Mutations in an antibody Fv against an ABM domain-containing protein

The binder covered a surface of helices, neighbouring strands and short loops on an ABM domain-containing protein from Actinomycetota. Nothing was tested at the bench, and all structures and effects on binding were model predictions.

Target sequence: MSESTAFRVMLRMQIKPGMEQDFERVWLEVGDSVTSHPANLGQWLSRSDEEGVYYIVSDWVSEPLFREFETSDRHLQHRQQLHPYRSGGSMTTMHVVAHLRGDGADVTHREWEAAR

Starting Fv: VH: EVQLQESGPSLVKPSQTLSLTCSVTGDAVTNGEWSWIRKFPGNKLEYMGYIDELGYASYHPSLKSRISITRDTSKNQHYLQLSSVTTEDTATYYCANLDKDYWGEGTLVTVSA VL: DIVLTQSPATLSVTPGDSVSLSCRASQSVKQFLHWYQQKSHESPRLLIKYASTLESGIPSRFSGSGSGTDFTLSINSVETEDFGMYFCQQDLVFPATFGGGTKLEIK

In silico complex, binder last:
Amino acid sequence: MSESTAFRVMLRMQIKPGMEQDFERVWLEVGDSVTSHPANLGQWLSRSDEEGVYYIVSDWVSEPLFREFETSDRHLQHRQQLHPYRSGGSMTTMHVVAHLRGDGADVTHREWEAAR
Amino acid sequence: EVQLQESGPSLVKPSQTLSLTCSVTGDAVTNGEWSWIRKFPGNKLEYMGYIDELGYASYHPSLKSRISITRDTSKNQHYLQLSSVTTEDTATYYCANLDKDYWGEGTLVTVSA
Amino acid sequence: DIVLTQSPATLSVTPGDSVSLSCRASQSVKQFLHWYQQKSHESPRLLIKYASTLESGIPSRFSGSGSGTDFTLSINSVETEDFGMYFCQQDLVFPATFGGGTKLEIK
């Protein structure tokens, strides 16, 4: 394998009004169906400045391996679990060409947890 | 005003493929998700599956081996194909967008020899 | 699949009566329970979404309640145009499923 950069998938999701906290909780609960895939490098859930909009960034070792996941039963089940909470979405894909690690990378990220 | 209209054959022979078209006016098939529901004799409703705004389809498990839901964004249509039909597939077929409460008028499809 | 059991199967009433229709889910569907009306030769029409939210344009004599597994559609003072089939539907757990329906008919 050449020393290639990640294949990045960015999903824009419109969440149904009033379901934002439930969506965040479910996303965390079911996220291992994605992150347990050996080709998944991790993913992020971010709230947008646009009301009710979230972005999911999911990084993959390669496009072919993402496309295998995309057509899999695991992806189907994952989509079905999130489906009740969203009203729209779009997908953008990209090839990461460079990454520069910042000096702030040692900062502990706040845990993504539901305050149950 | 949004309108959905089903079109296709009203009579299909057993073992053939049932093909239906849903034509959408007043909204885009890329806005939200678009479903097929059928109503059997005796008023039993079955949710068959959908295609979402990203083009991903999901199917009722009992139909997964013989159903396909696709779309053509340039024609603003979505499609149902159900292969290897039997008389038990006789039903009124609706296309719908349940989140927006859009329904077609329904089309009766009879499967008989 | 989540099974939705509607009762009664048929409800015979006189216009002006108030009625309640039951929908029971085989497992929790949280608030993801919706009510549809279907009259003869018509497509279904959404009445109540998310257990209790009245759809725009639906008369206020319709109301919904419940969460989890037990849901009720209530019609206060039934009118002649209300006769027909009523279905509950859940969309929390794929595949979405419908109940068997309650027929509301004139006594």
């Amino acid at each position: 394998m050449s020393e290639s950069t990640a294949f990045r998938v960015m999903l824009r999701m419109q969440i149904k009004p009033g379901m934002e906290q439930d969506f965040e909780r479910v996303w965390l609960e079911v996220g291992d169906s994605v992150t347990s895939h050996p080709a998944n490098l991790g993913q992020w859930l971010s709230r947008s400045d646009e009301e009710g909009v979230y972005y999911i960034v999911s990084d993959w070792v390669s496009e072919p391996l993402f496309r295998e996941f995309e057509t899999s039963d695991r992806h189907l089940q994952h989509r079905q679990q999130l489906h009740p909470y969203r009203s729209g979405g779009s997908m953008t894909t990209m090839h990461v060409v460079a990454h520069l690690r910042g000096d702030g990378a040692d900062v502990t990220h706040r845990e993504w947890e539901a305050a149950r | 005003e949004v309108q959905l209209q089903e079109s296709g054959p009203s009579l299909v022979k057993p073992s053939q493929t049932l093909s239906l078209t849903c034509s959408v006016t007043g909204d885009a098939v890329t806005n939200g998700e678009w479903s097929w529901i059928r109503k059997f004799p005796g008023n039993k409703l079955e949710y068959m599956g959908y295609i979402d705004e990203l083009g991903y389809a999901s199917y009722h498990p009992s139909l997964k081996s013989r159903i396909s839901i696709t779309r053509d964004t340039s024609k603003n249509q979505h499609y149902l194909q159900l292969s290897s039909v039997t008389t038990e597939d006789t039903a009124t077929y609706y296309c719908a967008n349940l989140d927006k409460d859009y329904w077609g008028e329904g089309t009766l499809v009879t499967v008989s020899a | 699949d989540i099974v939705l059991t509607q009762s009664p199967a048929t409800l015979s009433v006189t216009p002006g009566d108030s009625v309640s229709l039951s929908c029971r889910a085989s497992q929790s569907v949280k608030q993801f329970l919706h009510w549809y009306q279907q009259k003869s030769h018509e497509s279904p029409r959404l009445l109540i979404k998310y257990a209790s939210t009245l759809e725009s344009g639906i008369p206020s004599r319709f109301s919904g309640s419940g969460s989890g597994t037990d849901f009720t559609l209530s019609i206060n003072s039934v009118e002649t145009e209300d006769f027909g089939m009523y279905f509950c539907q859940q969309d929390l757990v794929f595949p979405a499923t419908f109940g068997g329906g309650t027929k509301l008919e004139i006594k």

Residues were numbered sequentially along each chain, not by an antibody scheme. The heavy chain, mainly through CDR-H2, faced target E70, H75, R79, H83 and the stretch from R86 to S90. The light chain faced target K16, M19, Q80, P84 and Y85. Each trial was compared with the parent sequence, the best design up to that point.

Trial 1 combined heavy-chain E33N, E53Q and S58Q with light-chain Y50I. The old residues had, in order, hydrogen-bonded to target H83, formed a salt bridge with R86, and hydrogen-bonded to R79 and to K16. Predicted binding was weaker. Heavy-chain N33 kept its bond and Q58 found target L76 and Q80, but target R86 lost its salt bridges to both heavy-chain 52 and 53, and K16 lost its light-chain bond. Those polar losses probably outweighed the gains.

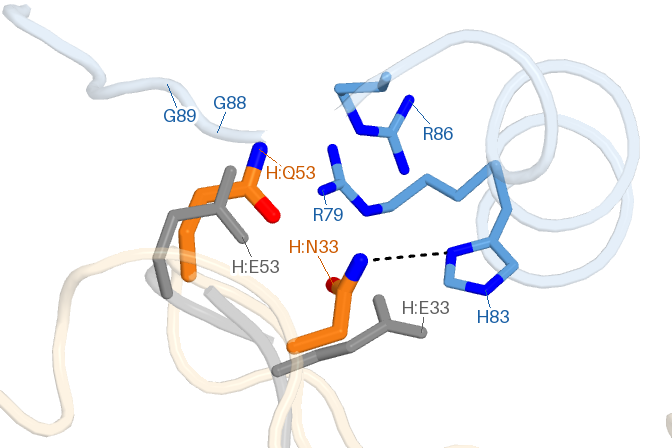
Heavy-chain E53Q and E33N near target H83 and R86, with old side chains in gray, new ones in orange and target residues in blue. In every panel, a dashed line is a polar contact in that particular model; only those that persist from model to model count as bonds in the text.

Trial 2 made heavy-chain D52L and light-chain F32Y, D91S and F94L. The heavy-chain aspartate had paired with target R86, while the light-chain residues had lain against target M19, P84 and Y85, grazed P84, and contacted Q80, respectively. The variant was far inferior by the score. It bound in a different modelled pose, with light-chain Y32 and S91 near target K16. Leucine could not replace the charge pairing, one possible cause among several.

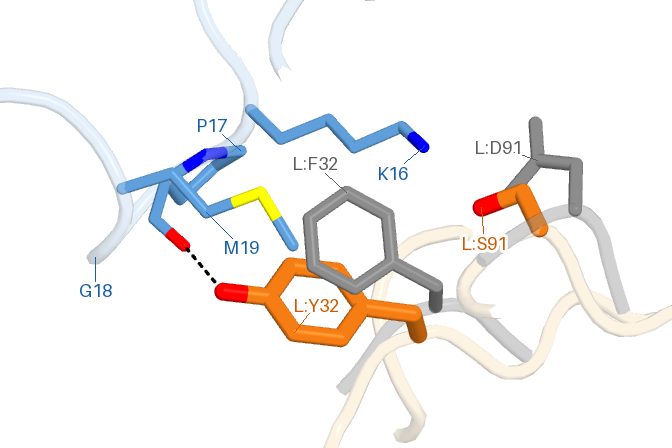
Light-chain F32Y and D91S near target K16, P17 and M19, with the old binder laid onto the new pose.

In trial 3 the mutations were heavy-chain Y50T, L54Q, Y56K and D99N. Y50 had rested on target H83, L54 on G89 and S90, and Y56 on E70, H75 and R79, with a hydrogen bond to E70. Heavy-chain D99 had paired with target K16. Predicted binding was much weaker, and no reliable pose emerged, so the cause could not be traced.

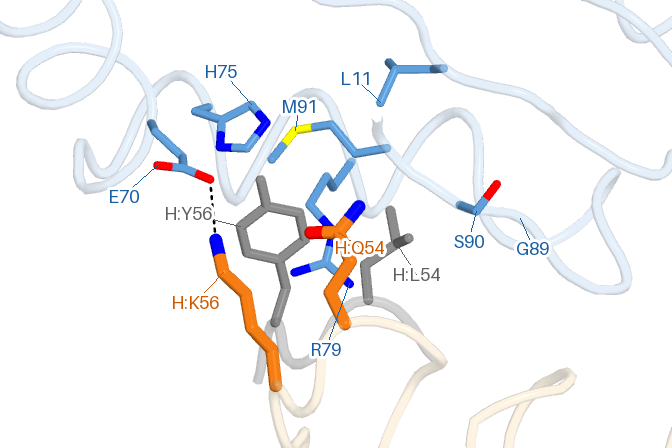
Heavy-chain Y56K and L54Q near target E70, R79, G89 and S90.

Trial 4 tested heavy-chain Y50V alone, replacing the ring that lay against target H83. It was predicted to be harmless, though no better, and the parent sequence stayed. Valine made no lasting contact, suggesting that the ring had contributed little.

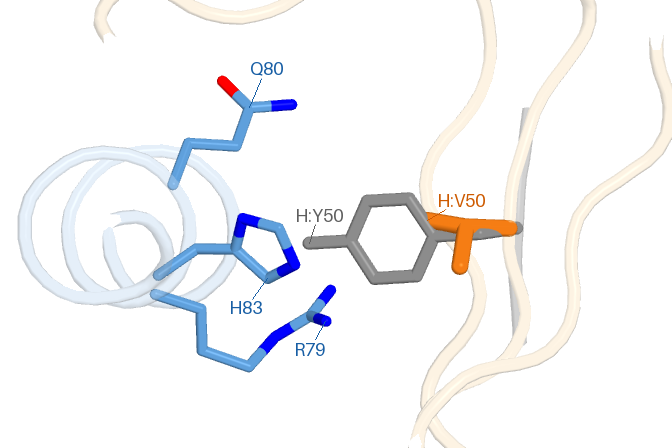
Heavy-chain Y50V near target R79, Q80 and H83.

Trial 5 brought together heavy-chain A28S and L54I and light-chain K30E and A51V. The leucine had covered target G89 and S90, the lysine had hydrogen-bonded to target Y85, and neither alanine had a steady contact. This set was superior by the score and became the parent sequence. Heavy-chain I54 also reached target M91, heavy-chain E33 gained a salt bridge to target R86, and light-chain E30 only brushed Y85. Branched isoleucine may have fitted the strand better, but its effect was not isolated.

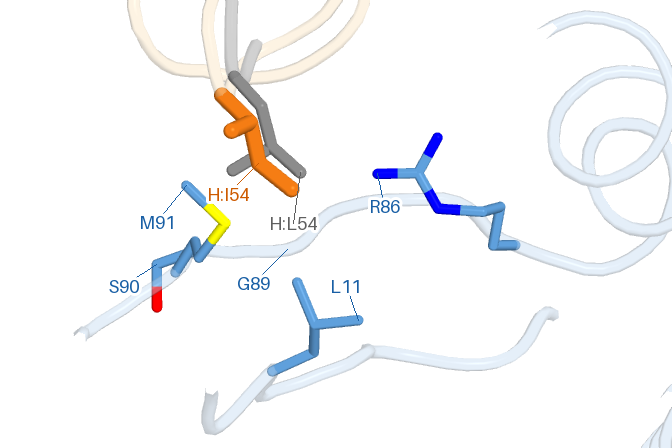
Heavy-chain L54I beside target G89, S90 and M91.

Trial 6 introduced heavy-chain E33P and D99Y and light-chain Y50F and F94R. The glutamate had engaged target H83 and R86, the aspartate and tyrosine had both held K16, and the phenylalanine had touched Q80. The combination was predicted to be very harmful, and the model could not place it with confidence. Removing both polar partners of target K16 may have contributed.

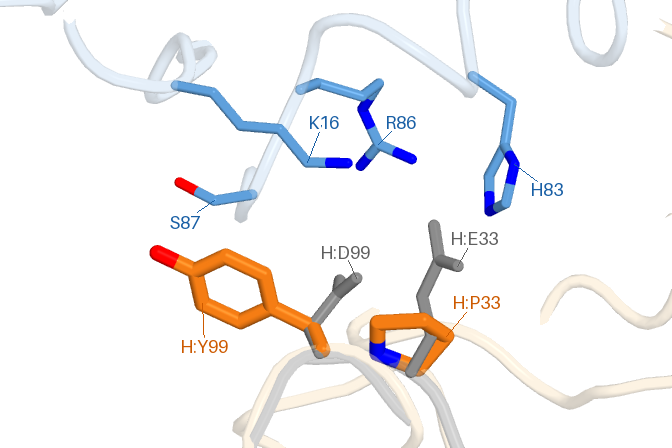
Heavy-chain D99Y and E33P near target K16, H83 and R86, with the variant laid onto the earlier pose.

Trial 7 was heavy-chain Y56F, removing the hydroxyl that bonded to target E70 from a residue that also touched H75, R79 and, in this parent sequence, M91. Predicted binding was weaker. The ring stayed against target E70, H75 and R79, but the hydrogen bond was gone and heavy-chain D52 switched from target R86 to R79. The hydroxyl probably helped hold the loop in position.

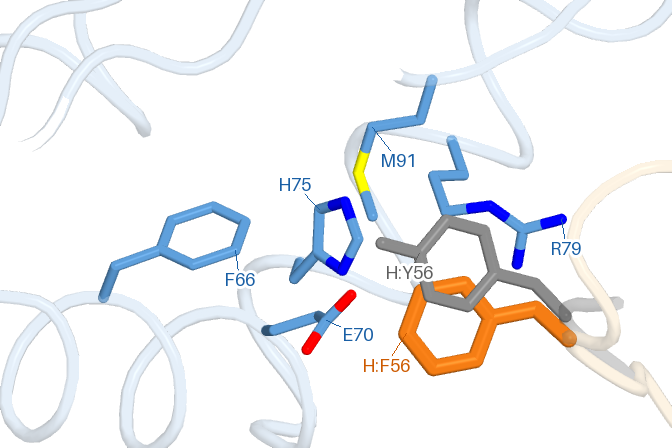
Heavy-chain Y56F among target E70, H75, R79 and M91.

Trial 8 joined heavy-chain D52Y, Y56E and S58T to light-chain F94L. These positions had supplied, in order, a salt bridge to target R86, the ring bonded to E70, a hydrogen bond to R79 and contact with Q80. By the score, the result was far inferior. The pose shifted, heavy-chain Y52 met target R79, and heavy-chain E56 sat close to target E70, where like charges probably repelled.

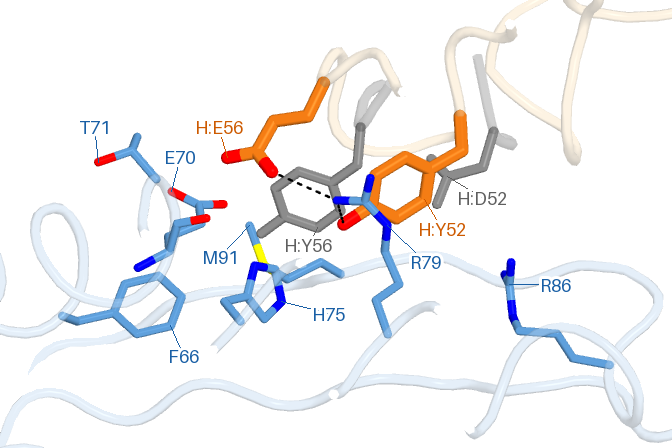
Heavy-chain Y56E and D52Y near target E70, R79 and R86.

Heavy-chain D52F, I54V and S58A and light-chain F94S made up trial 9. The original residues had contacted target R86, the G89 to M91 strand, R79 and Q80, respectively. Predicted binding was far weaker, with no dependable pose. Losing a charge while shrinking the other side chains may have left too little to hold the binder.

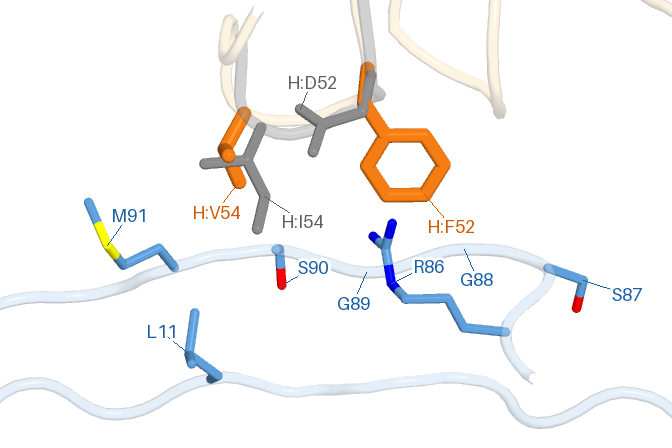
Heavy-chain I54V and D52F near target R86 and G89 to M91, with the variant laid onto the earlier pose.

Trial 10 made heavy-chain Y56S, exchanging the tyrosine among target E70, H75, R79 and M91 for a short side chain with a hydroxyl. This was predicted to be very harmful. Serine bonded to target R79 but lost the packing and the bond to E70, and heavy-chain D52 again left R86 for R79. Since phenylalanine had cost less, the ring itself appeared to matter.

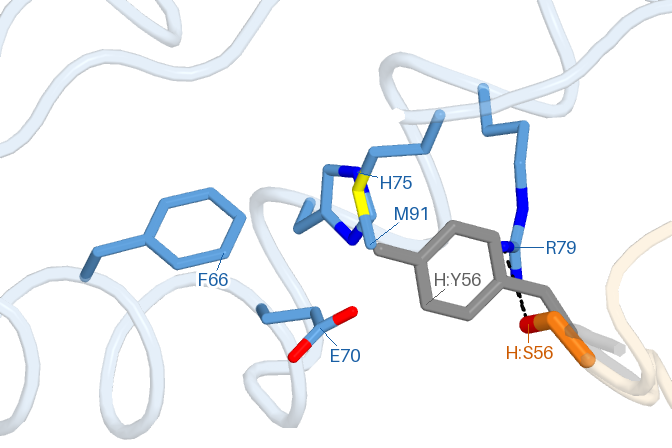
Heavy-chain Y56S near target E70, H75 and R79.

Trial 11 comprised heavy-chain E53R, Y56R and A57V and light-chain L92P. The glutamate had paired with target R86, the tyrosine had bonded to E70, the alanine's backbone had bonded to R79, and the leucine had covered P84. The variant was far inferior by the score and had no trustworthy pose. New arginines near target R79 and R86 could have been repelled.

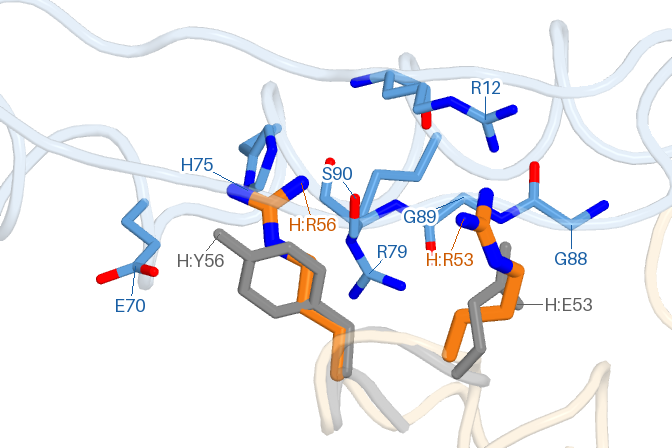
Heavy-chain Y56R and E53R near target E70, R79 and G89, with the variant laid onto the earlier pose.

Trial 12 took heavy-chain Y56E by itself, putting an acid where the ring had lain between target E70 and R79. Predicted binding was much weaker. Glutamate formed a salt bridge with target R79 but lay close to the acidic E70, and heavy-chain D52 lost target R86. The new pairing apparently could not repay the missing ring and the likely repulsion.

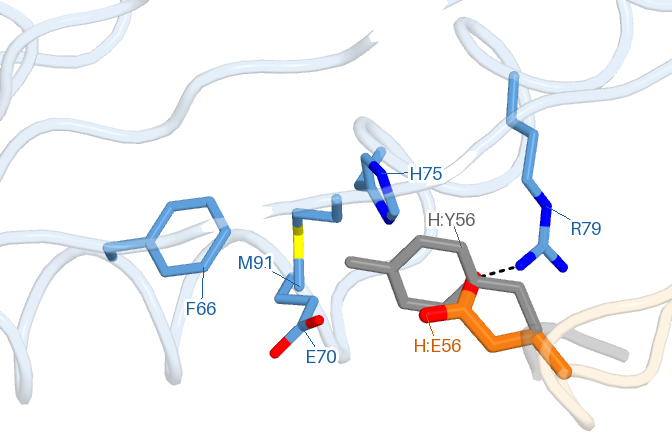
Heavy-chain Y56E near target E70, H75 and R79.

Trial 13 changed one residue, heavy-chain A57T, whose backbone had hydrogen-bonded to target R79. The mutation was predicted to be helpful and was carried forward. The backbone bond remained, while heavy-chain E33 lost its salt bridge to target R86. The contacts did not explain the gain, though threonine may have steadied the loop.

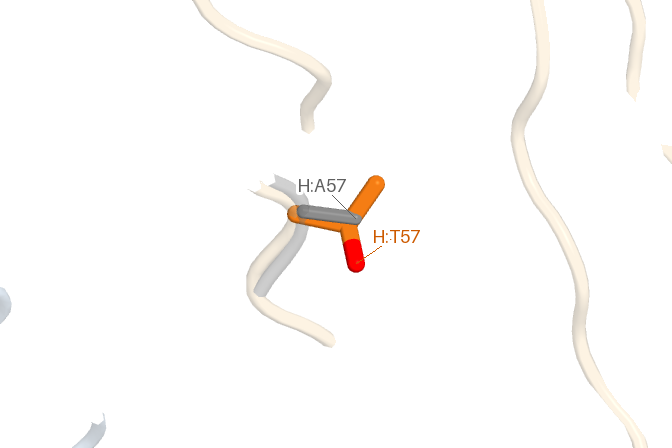
Heavy-chain A57T, with no target residue close enough to be drawn.

Trial 14 paired heavy-chain Y50R and S58V with light-chain F32N and F94Y. The heavy-chain residues had touched target H83 and R79, light-chain F32 had covered target M19, P84 and Y85, and light-chain F94 had met Q80. The set was predicted to be very harmful, and its placement was uncertain. Taking the ring off that largely nonpolar patch was one plausible cost.

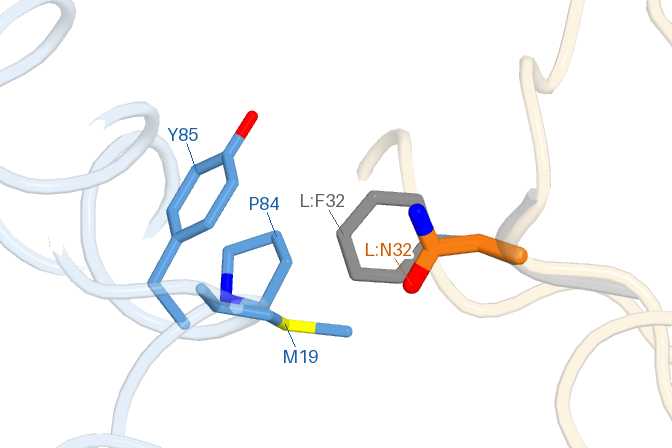
Light-chain F32N near target M19, P84 and Y85, with the variant laid onto the earlier pose.

Trial 15 tested heavy-chain I54T, at the residue spanning target G89, S90 and M91. It proved far inferior by the score. Threonine touched only S90, and a regained salt bridge from heavy-chain E33 to target R86 did not compensate. Threonine shares isoleucine's branching, so size and nonpolar surface were probably what counted.

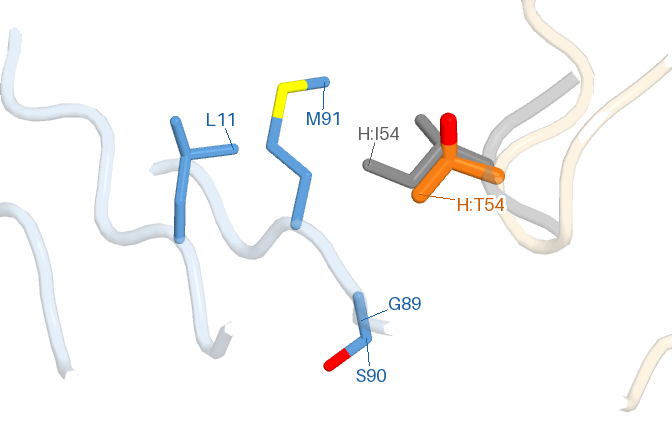
Heavy-chain I54T beside target G89, S90 and M91.

Trial 16 made heavy-chain G32H and W34L and light-chain Q31K and V93I. Only the glutamine had been in contact, lightly, with target M19 and D22. Predicted binding was stronger, and this became the parent sequence. No contact was gained, and heavy-chain E53 lost its hold on target G89. Light-chain K31 may have been attracted to target D22, but it only grazed it, and the improvement remained unexplained.

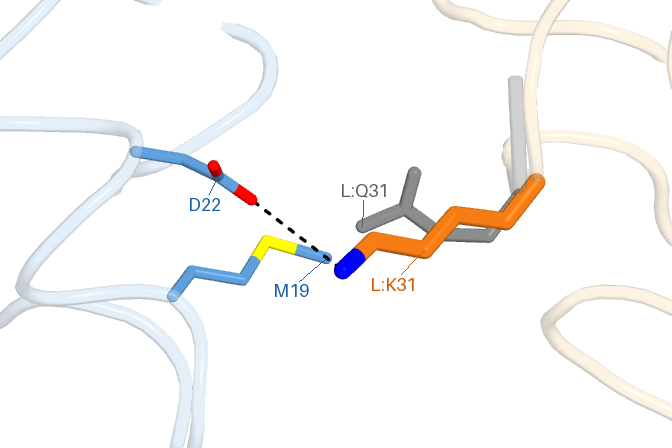
Light-chain Q31K near target M19 and D22.

Trial 17 altered CDR-H2 with heavy-chain D52S, I54L, Y56T and S58R. The first three positions had held target R86, the G89 to M91 strand and the site around E70, while the serine by then only skimmed L76, R79 and Q80. Predicted binding was far weaker, and no pose could be trusted. Losing the tyrosine might have been enough, given the single mutations there.

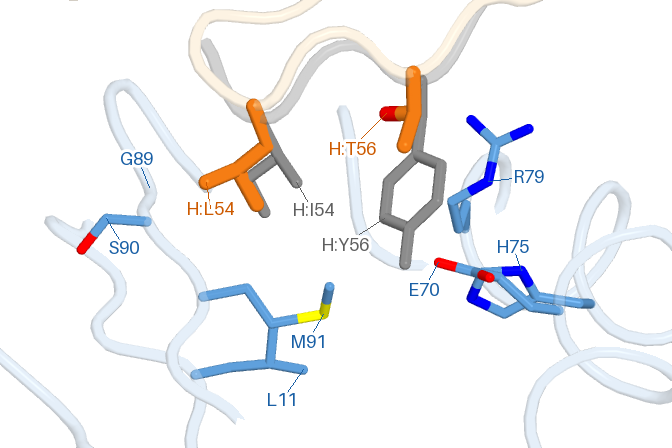
Heavy-chain I54L and Y56T near target E70, R79 and G89 to M91, with the variant laid onto the earlier pose.

Trial 18 combined heavy-chain E33H, Y50S, Y56D and S58V. The first two positions had contacted target H83, the third E70, H75 and R79, and the fourth had lain loosely by Q80. The outcome was far inferior by the score. Heavy-chain H33 and V58 lay against target H83 and Q80, but the hydrogen bond to H83 was lost and heavy-chain S50 had no steady contact. Heavy-chain D56 paired with target R79 while crowding E70, probably repeating glutamate's problem.

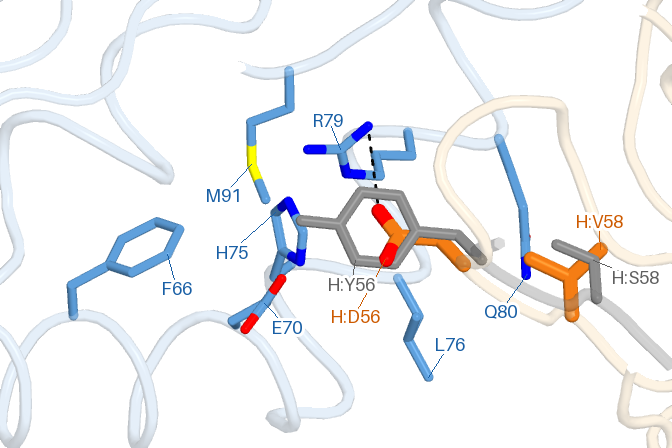
Heavy-chain Y56D and S58V near target E70, R79 and Q80.

The best design came from trial 16. It carried heavy-chain A28S, G32H, W34L, L54I and A57T and light-chain K30E, Q31K, A51V and V93I. It was far superior to the start by the score, and its interface was predicted with confidence.

Final Fv: VH: EVQLQESGPSLVKPSQTLSLTCSVTGDSVTNHELSWIRKFPGNKLEYMGYIDEIGYTSYHPSLKSRISITRDTSKNQHYLQLSSVTTEDTATYYCANLDKDYWGEGTLVTVSA VL: DIVLTQSPATLSVTPGDSVSLSCRASQSVEKFLHWYQQKSHESPRLLIKYVSTLESGIPSRFSGSGSGTDFTLSINSVETEDFGMYFCQQDLIFPATFGGGTKLEIK

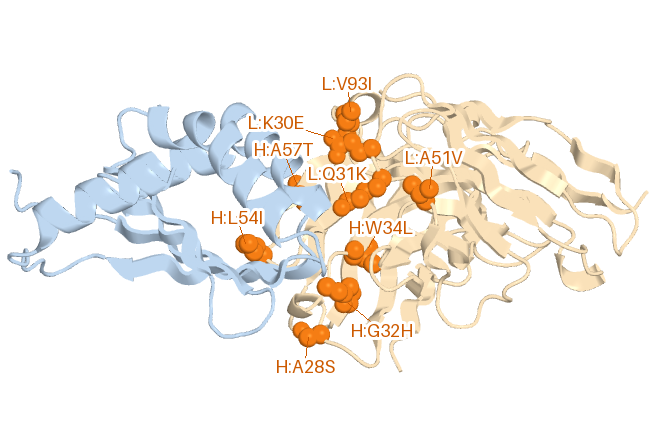
The final complex, with the target in pale blue, the binder in pale orange and side chains that differ from the start as orange spheres.

The predictions most clearly favored tyrosine at heavy-chain 56, with its ring against target H75 and R79 and its hydroxyl on E70, and a sizeable nonpolar residue such as isoleucine at heavy-chain 54, over target G89 to M91. Threonine was preferred to alanine at heavy-chain 57, whereas the ring at heavy-chain 50 was dispensable.

On weaker evidence, since these positions changed only in groups, the predictions favored acids at heavy-chain 52 and 53 for target R86, heavy-chain E33 for target H83, and heavy-chain D99 with light-chain Y50 for target K16. Light-chain F32, L92 and F94 supplied nonpolar cover for target M19, Y85, P84 and Q80. Heavy-chain K64 paired with target D73 but was never varied. The predictions argued against small or acidic residues at heavy-chain 56, a small polar residue at heavy-chain 54, and replacing several contacting residues at once.